The target was a DEAD/DEAH box helicase family protein from Bacillus tropicus, possibly a single domain of it.

Target sequence: MSPYIYQNENLREPQIQGYYHVYEHFMIKQKTSHAVVVLPTGVGKTGLMALLPYNISKGRVLIIAPQIVIKETVIDALNPDLPDNFWLKRKVVNRPNDLPTLIEFEGRETKQEVLEAANIVVVNIQKLQSRLDSSPLNFLPNDFF

Starting binder sequence: QSKEEILKEFKEELDELIKKVIKKGEYRVVILVKEKDKKIKILIEFLIELSEKYGVSLVIIKN

A model of the two together, with the target as the first chain:
Amino acid sequence: MSPYIYQNENLREPQIQGYYHVYEHFMIKQKTSHAVVVLPTGVGKTGLMALLPYNISKGRVLIIAPQIVIKETVIDALNPDLPDNFWLKRKVVNRPNDLPTLIEFEGRETKQEVLEAANIVVVNIQKLQSRLDSSPLNFLPNDFF
Amino acid sequence: QSKEEILKEFKEELDELIKKVIKKGEYRVVILVKEKDKKIKILIEFLIELSEKYGVSLVIIKN
Repeated sequence: MSPYIYQNENLREPQIQGYYHVYEHFMIKQKTSHAVVVLPTGVGKTGLMALLPYNISKGRVLIIAPQIVIKETVIDALNPDLPDNFWLKRKVVNRPNDLPTLIEFEGRETKQEVLEAANIVVVNIQKLQSRLDSSPLNFLPNDFF
Repeated sequence: QSKEEILKEFKEELDELIKKVIKKGEYRVVILVKEKDKKIKILIEFLIELSEKYGVSLVIIKN
């Protein structure tokens, strides 16, 4: 409930700065427009995703991410059932009972009761994009003569 | 199936996803982690529109 983010030496500076810029945007300046955070490759996007829900969301969080990020997020970093999850490992949260619940949304076979029980829902962007891959947007005009 | 119909169906699927995850008045944050893929632009445009429709915060994390 009270995450340790400010001056946390176990976090990387871009993660802390990204968190507070988003917090300022939505919570202090009360803007309704979307926020954009640019992080160079390898600068800890997973950590930023772990921090952003705290004090910004008043409900569930939806994460839409590429398959490779989901494998790193769900398996290695943001799995609350593992003792070395990001929140405990980086001392953002002190107790396992204070960890959020997280589930991957796999389509319409995912039951509503499971979704409603989760604090964080993760969706694979490639599954969303699969319909676009078959769309006319990739279709070259047939101006062949 | 026309280009417009495909885009409409995609937006409807995204809308239904957001509705399943978001309960009105409880949902606050959608986080999109962006790749360099050009097709992501359409997803971003729809997410911006839907975030305004449902009154939720949208954060885009990109390179």

All structures and binding effects here were predicted from computer models, not measured.

Round 1 put arginine in place of Lys20, leucine in place of Val29 and methionine in place of Ile40, and predicted affinity rose. The arginine, in the binder's first helix, added hydrogen bonds to the backbone of the target's Arg108 and Thr110 and lay against Leu115. The leucine reached target Leu52, while the methionine still rested on target Ile125. Arginine's extra hydrogen-bond donors plausibly helped, though no edit was tested alone. All three were carried forward.

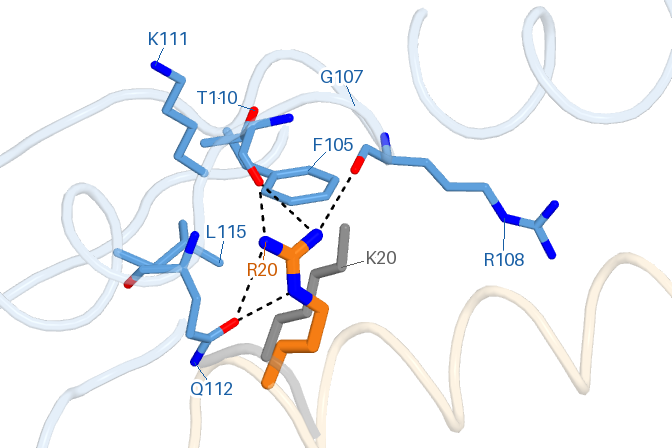
Arginine in place of Lys20 near target Arg108, Thr110 and Gln112, with the old side chain gray, the new one orange and target residues blue. Dashes in these pictures mark polar contacts in a single prediction; the text counts only contacts that most of the models share.

Round 2 tried methionine in place of Gln1, glutamate in place of Tyr27 and proline in place of Val33, and ranked far lower than the best design so far. The binder shifted, and positions 1 and 27 largely lost contact. The valine had paired its backbone with target Ile64 and packed around Met49 and Pro66. Proline, which lacks an amide hydrogen, did neither, making it the likeliest culprit.

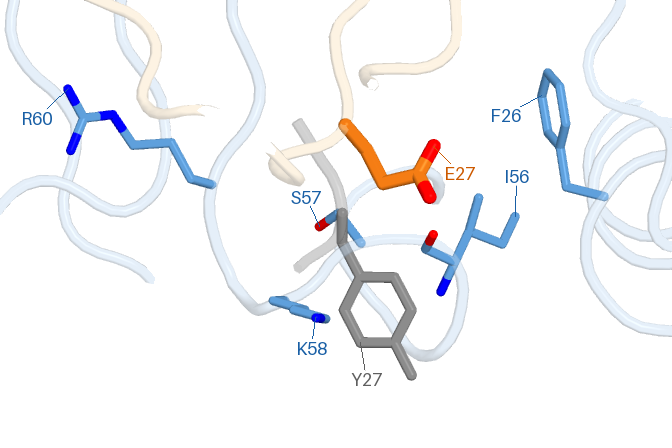
Glutamate in place of Tyr27 near target Ser57, Lys58 and Arg60, with the old binder laid onto the new pose.

In round 3, arginine in place of Lys3, leucine in place of Ile18 and valine in place of Leu47 left predicted affinity about level. Position 3 let go of target Leu140, position 18 still only grazed target Leu62, and the shorter valine drew back from target Ile64. These contacts appeared to matter little, and the edits were not kept.

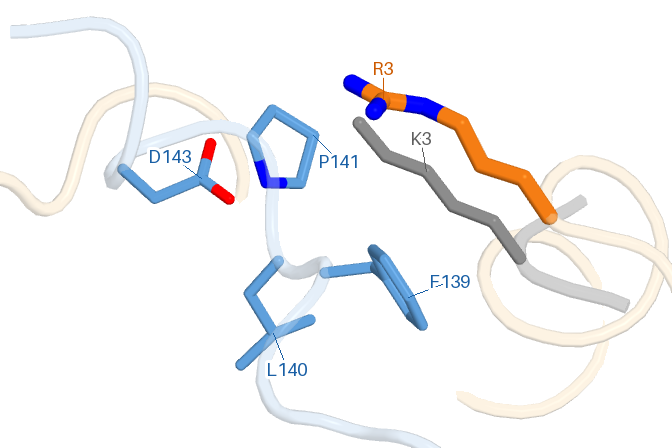
Arginine in place of Lys3 near target Phe139 and Leu140.

Leucine in place of Lys39, in round 4, ranked about the same and was set aside. The lysine, in the binder's second helix, had hardly met the target. Leucine settled against the target's Gln129 and Leu132, but contacts with Phe139, Phe144 and Phe145 disappeared, perhaps cancelling any gain.

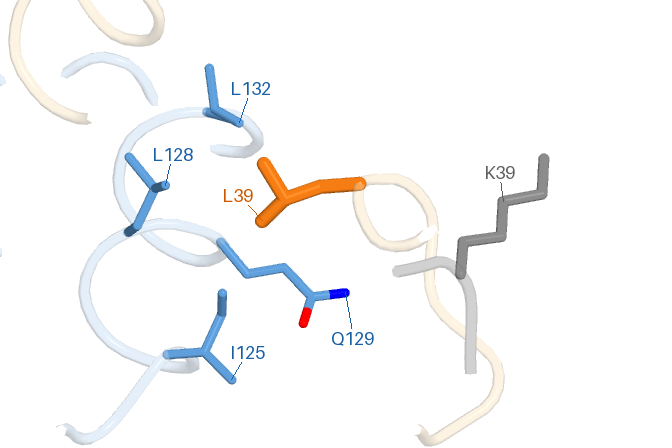
Leucine in place of Lys39 near target Gln129 and Leu132, with the old binder laid onto the new pose.

Round 5 introduced glutamate in place of Leu58, which was predicted to impair binding. Like the leucine, it lay against target His34 and paired its backbone with Ala35, so the local contacts did not explain the drop. Partly burying a charge on the binder's second strand may have been costly.

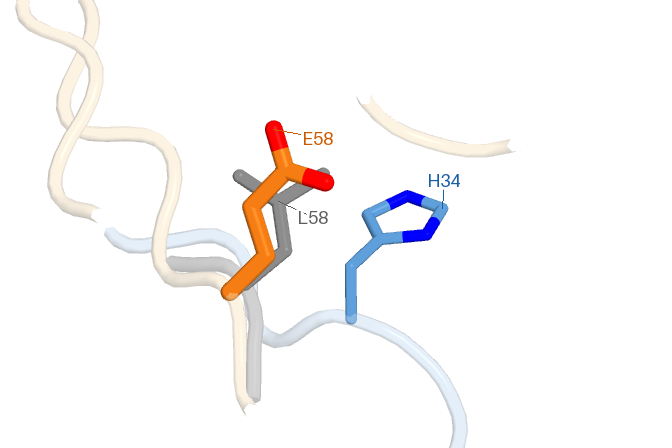
Glutamate in place of Leu58 beside target His34.

Round 6 combined glutamine in place of Glu26, arginine in place of Leu32 and threonine in place of Asn63, and was expected to reduce affinity. The binder docked differently, losing the leucine's packing on target Ile64 and the asparagine's hydrogen bond to target Lys45. Threonine met target Phe26 and Lys58 instead, while position 26 stayed marginal. A charge facing hydrophobic Ile64 may have disfavored the earlier pose.

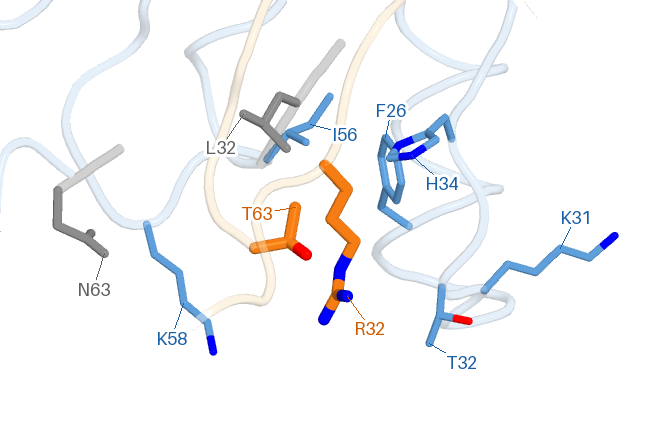
Threonine in place of Asn63 and arginine in place of Leu32 near target Phe26, His34 and Lys58, with the old binder laid onto the new pose.

With glutamate in place of Leu32, serine in place of Glu35 and phenylalanine in place of Asn63, round 7 ranked lower. Position 32 pulled away from target Ile64, serine lost target Pro66, and phenylalanine leaned on target Lys45 without hydrogen-bonding to it. Either charge at position 32 had now accompanied a decline, though both variants also removed the binder's Asn63.

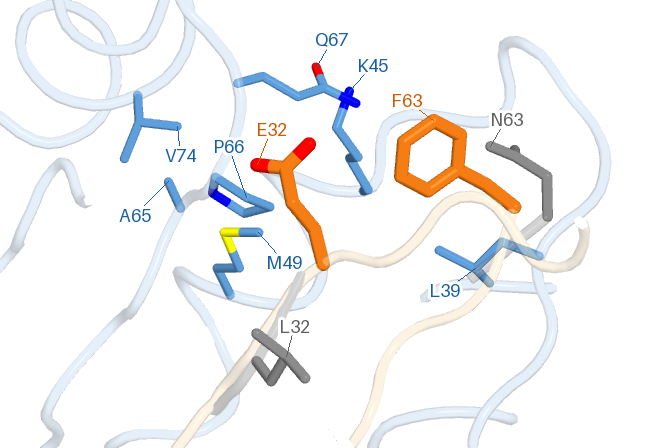
Phenylalanine in place of Asn63 and glutamate in place of Leu32 near target Lys45 and Pro66.

Round 8 brought phenylalanine in place of Ile22, isoleucine in place of Val30 and arginine in place of Val33, and was predicted to improve binding. The aromatic ring covered the target's Arg60, Val61 and Leu62, a stretch the old side chain had only brushed, and the new isoleucine stayed on Leu62. Arginine preserved the valine's packing and backbone pairing and hydrogen-bonded to target Thr46, despite the like charge of nearby Lys45. Fuller packing may explain the shared gain, and all three were kept.

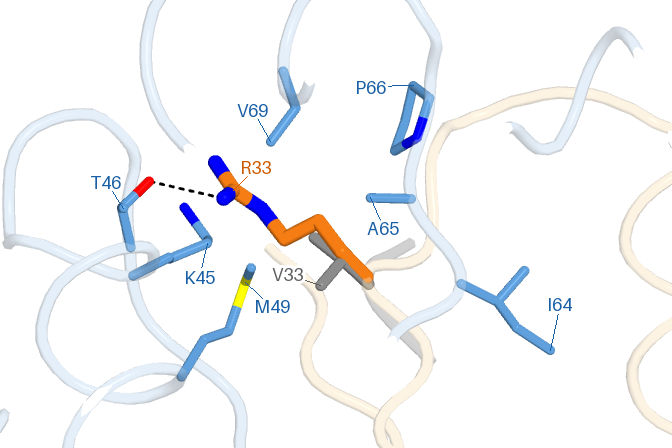
Arginine in place of Val33 among target Lys45, Thr46, Met49 and Pro66.

For round 9, arginine in place of Glu13, lysine in place of Glu16 and threonine in place of Glu35 made little difference to the ranking and were dropped. Position 13 gave up a salt bridge to target Arg131, and position 16 remained out of contact. Threonine held target Pro66 but lost the hydrogen bond to Gln126. These polar links seemed dispensable, perhaps because water competes for them.

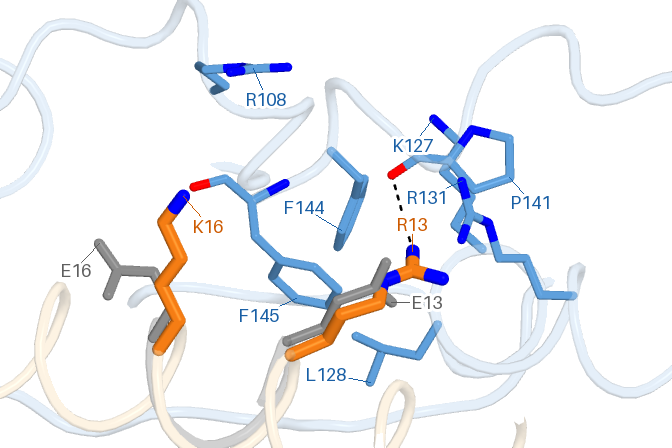
Arginine in place of Glu13 and lysine in place of Glu16 near target Lys127, Leu128 and Arg131.

Predicted affinity held steady in round 10, with alanine in place of Lys39. In the best design so far, the lysine touched the target's Gln129 and Leu132 and formed a salt bridge with Asp133. Alanine shed nearly all of this, suggesting, as leucine had, that the position contributed little. Lysine stayed.

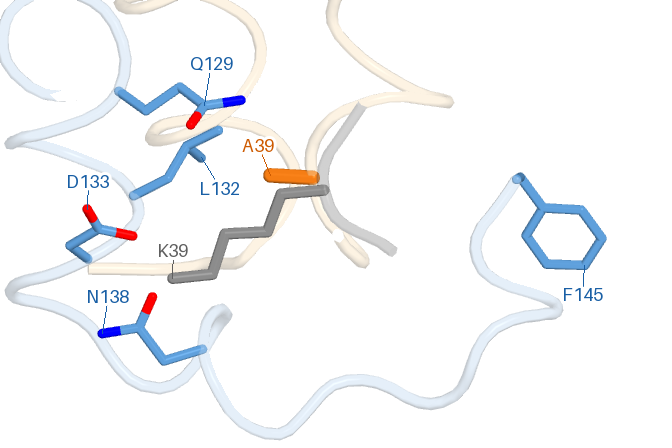
Alanine in place of Lys39 near target Gln129, Leu132 and Asp133.

Round 11 placed isoleucine in place of Leu43, and predicted affinity fell. The new residue still met target Ile125 and added Gln129, but the binder's Phe10 lost Gln129 and its Leu32 lost Ile125. Branching close to the backbone suits a helix less well and may have disturbed the neighboring side chains.

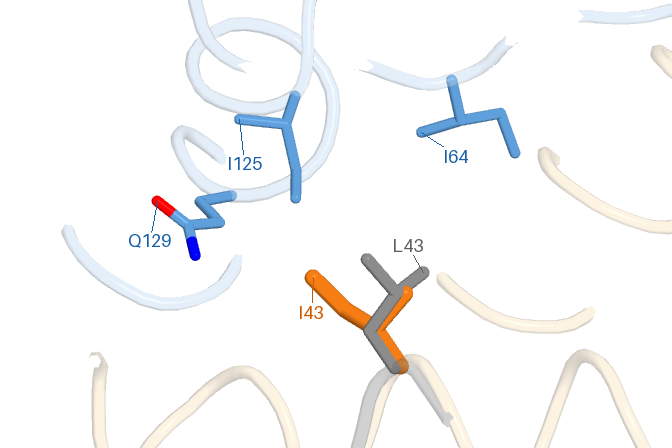
Isoleucine in place of Leu43 near target Ile64, Ile125 and Gln129.

Glutamine in place of Ile60 ranked lower in round 12. It retained the backbone pairing with the target's Ala35 and Val37, hydrogen-bonded to His34 and touched Val36. These extra contacts did not account for the result. Isoleucine may better support the binder's strand and core, and farther off, the binder's Tyr27 lost its hold on target Lys58.

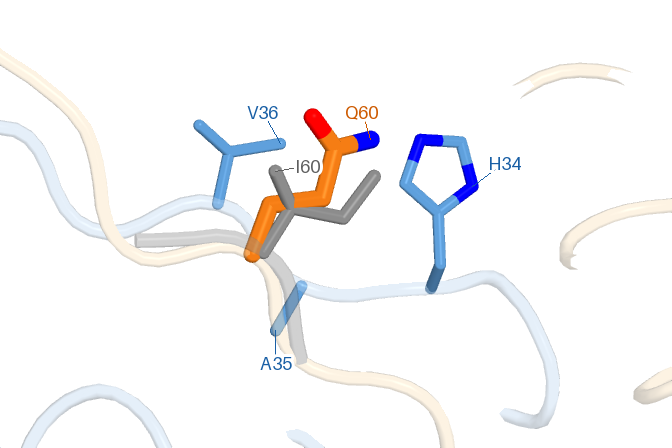
Glutamine in place of Ile60 beside target His34, Ala35 and Val36.

In round 13, glycine in place of Arg28 was expected to enhance affinity. Neither residue made much contact from the loop before the binder's first strand, but with glycine the binder's Glu26 settled on target Gly59 and hydrogen-bonded to the backbone of Arg60. A more flexible loop, or less positive charge near the target's Lys58 and Arg60, could be the reason. The edit was carried forward.

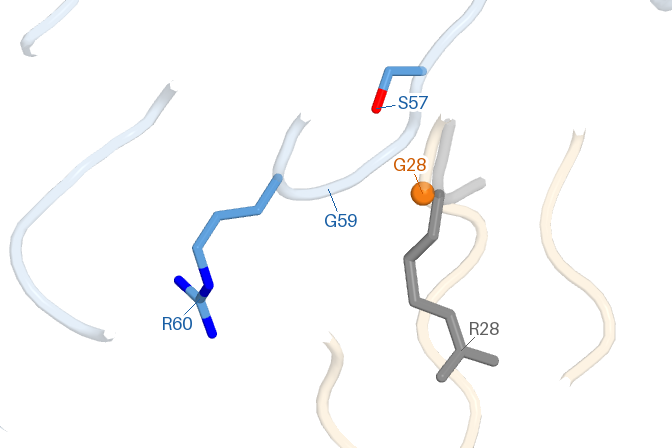
Glycine in place of Arg28 near target Ser57, Gly59 and Arg60.

Round 14 used phenylalanine in place of Lys3, isoleucine in place of Leu17 and glutamate in place of Tyr27, with no clear change in predicted binding, and none was kept. Phenylalanine found target Ser135, while isoleucine held target Leu62 and Phe105 but lost Val123. Glutamate stayed against target Lys58, as tyrosine had. Its tolerance here pointed further to proline as the problem in round 2.

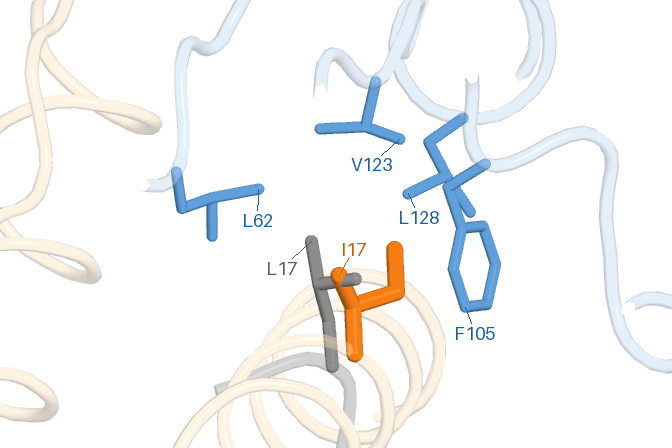
Isoleucine in place of Leu17 near target Leu62, Phe105 and Val123.

Glutamine in place of Arg20, aspartate in place of Lys23 and phenylalanine in place of Glu35 ranked far lower in round 15. The variant had no reliable modelled pose, so its contacts could not be read. The edits removed the arginine that bonded to the target's Arg108, Thr110 and Gln112, a lysine near target Arg60 and a glutamate on target Pro66. Losing the arginine was a plausible but unproven cause.

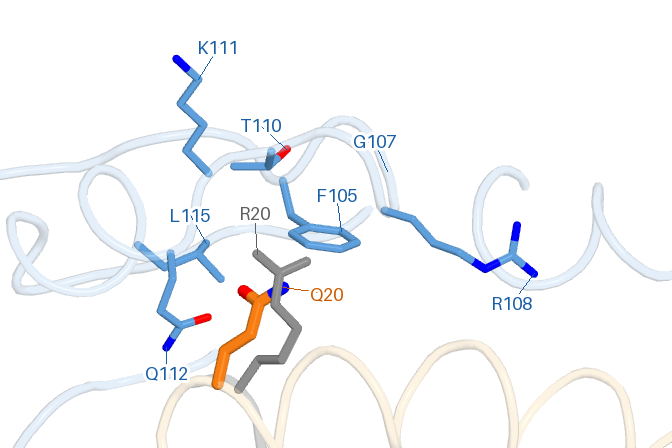
Glutamine in place of Arg20 near target Arg108, Thr110 and Gln112, with the variant laid onto the earlier design's pose.

Round 16, with valine in place of Lys38, ranked level with the best design so far. The lysine had made no lasting contact, whereas valine touched target Pro66. That small hydrophobic addition was apparently too peripheral to matter and was not adopted.

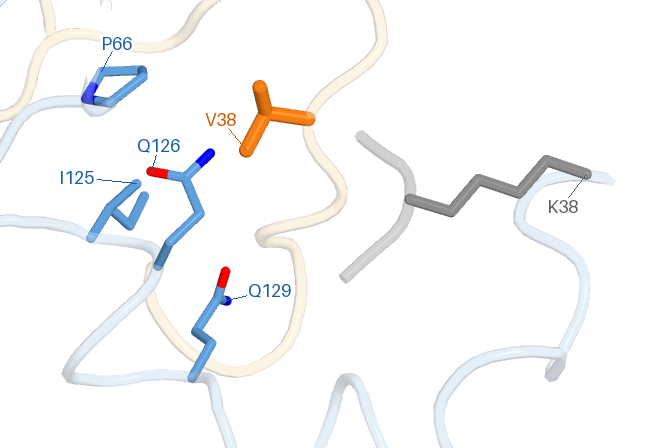
Valine in place of Lys38 near target Pro66, with the old binder laid onto the new pose.

Valine in place of Ile6 left predicted affinity essentially unchanged in round 17. The smaller residue kept the target's Leu132 and Ser135 and traded Phe139 for Arg131. Either branched hydrophobe seemed to serve, and isoleucine remained.

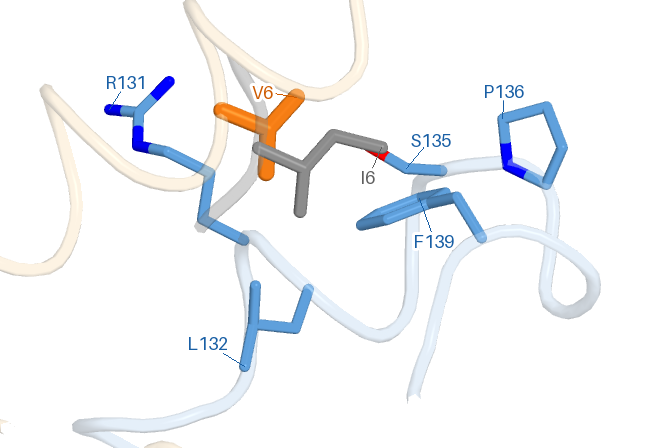
Valine in place of Ile6 near target Arg131, Leu132, Ser135 and Phe139.

Round 18 set phenylalanine in place of Leu17, tryptophan in place of Leu32 and methionine in place of Leu58, and predicted affinity fell sharply. Phenylalanine extended to target Leu128 and Arg131, tryptophan added target Ile125, and methionine matched the old contacts. However, the binder's Val21 came off target Leu62. The large rings may have crowded an already filled interface, though no single edit could be blamed.

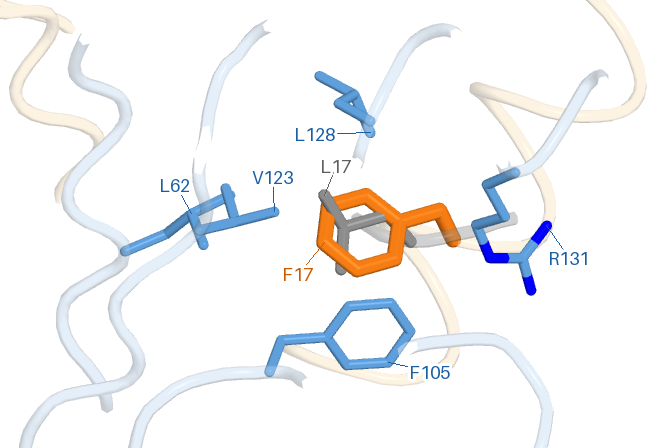
Phenylalanine in place of Leu17 among target Leu62, Phe105, Val123 and Leu128.

The best design overall came from round 13 and included the edits of rounds 1 and 8. It ranked far higher than the start, with a confidently predicted interface.

Final binder sequence: QSKEEILKEFKEELDELIKRVFKKGEYGLIILRKEKDKKMKILIEFLIELSEKYGVSLVIIKN

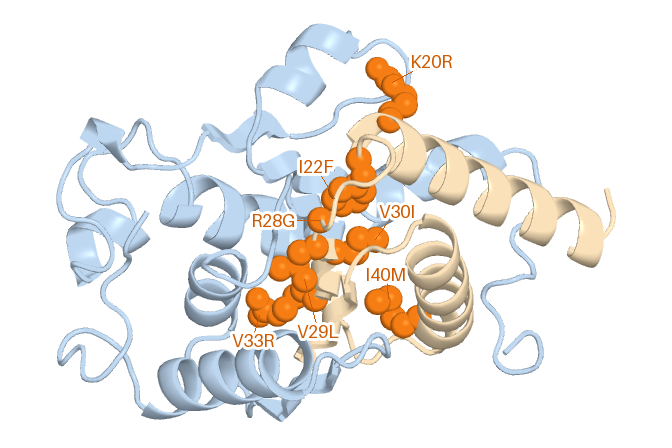
The final complex, with the target pale blue, the binder pale orange and side chains that differ from the start as orange spheres.

For this target, the predictions favored a binder that paired its backbone along two exposed strands, with binder residues 29 to 33 beside target Arg60 to Ile64 and binder residues 58 to 62 beside target Ala35 to Leu39. Medium-sized hydrophobic side chains suited binder positions 17, 29 to 32, 43, 58 and 60, with leucine preferred to isoleucine at 43. Glycine was favored at 28. Arginine at 20 and 33 and phenylalanine at 22 belonged to higher-ranking combinations, without individual proof, while binder positions 6, 38 and 39 tolerated the changes tried.

The predictions argued against glutamate at binder position 58 and glutamine at 60. From combined edits, they also cautioned against proline at 33, charge at 32, large rings at 17 and 32, and removing the binder's Arg20 or Asn63. Extra contacts alone did not reliably raise predicted affinity.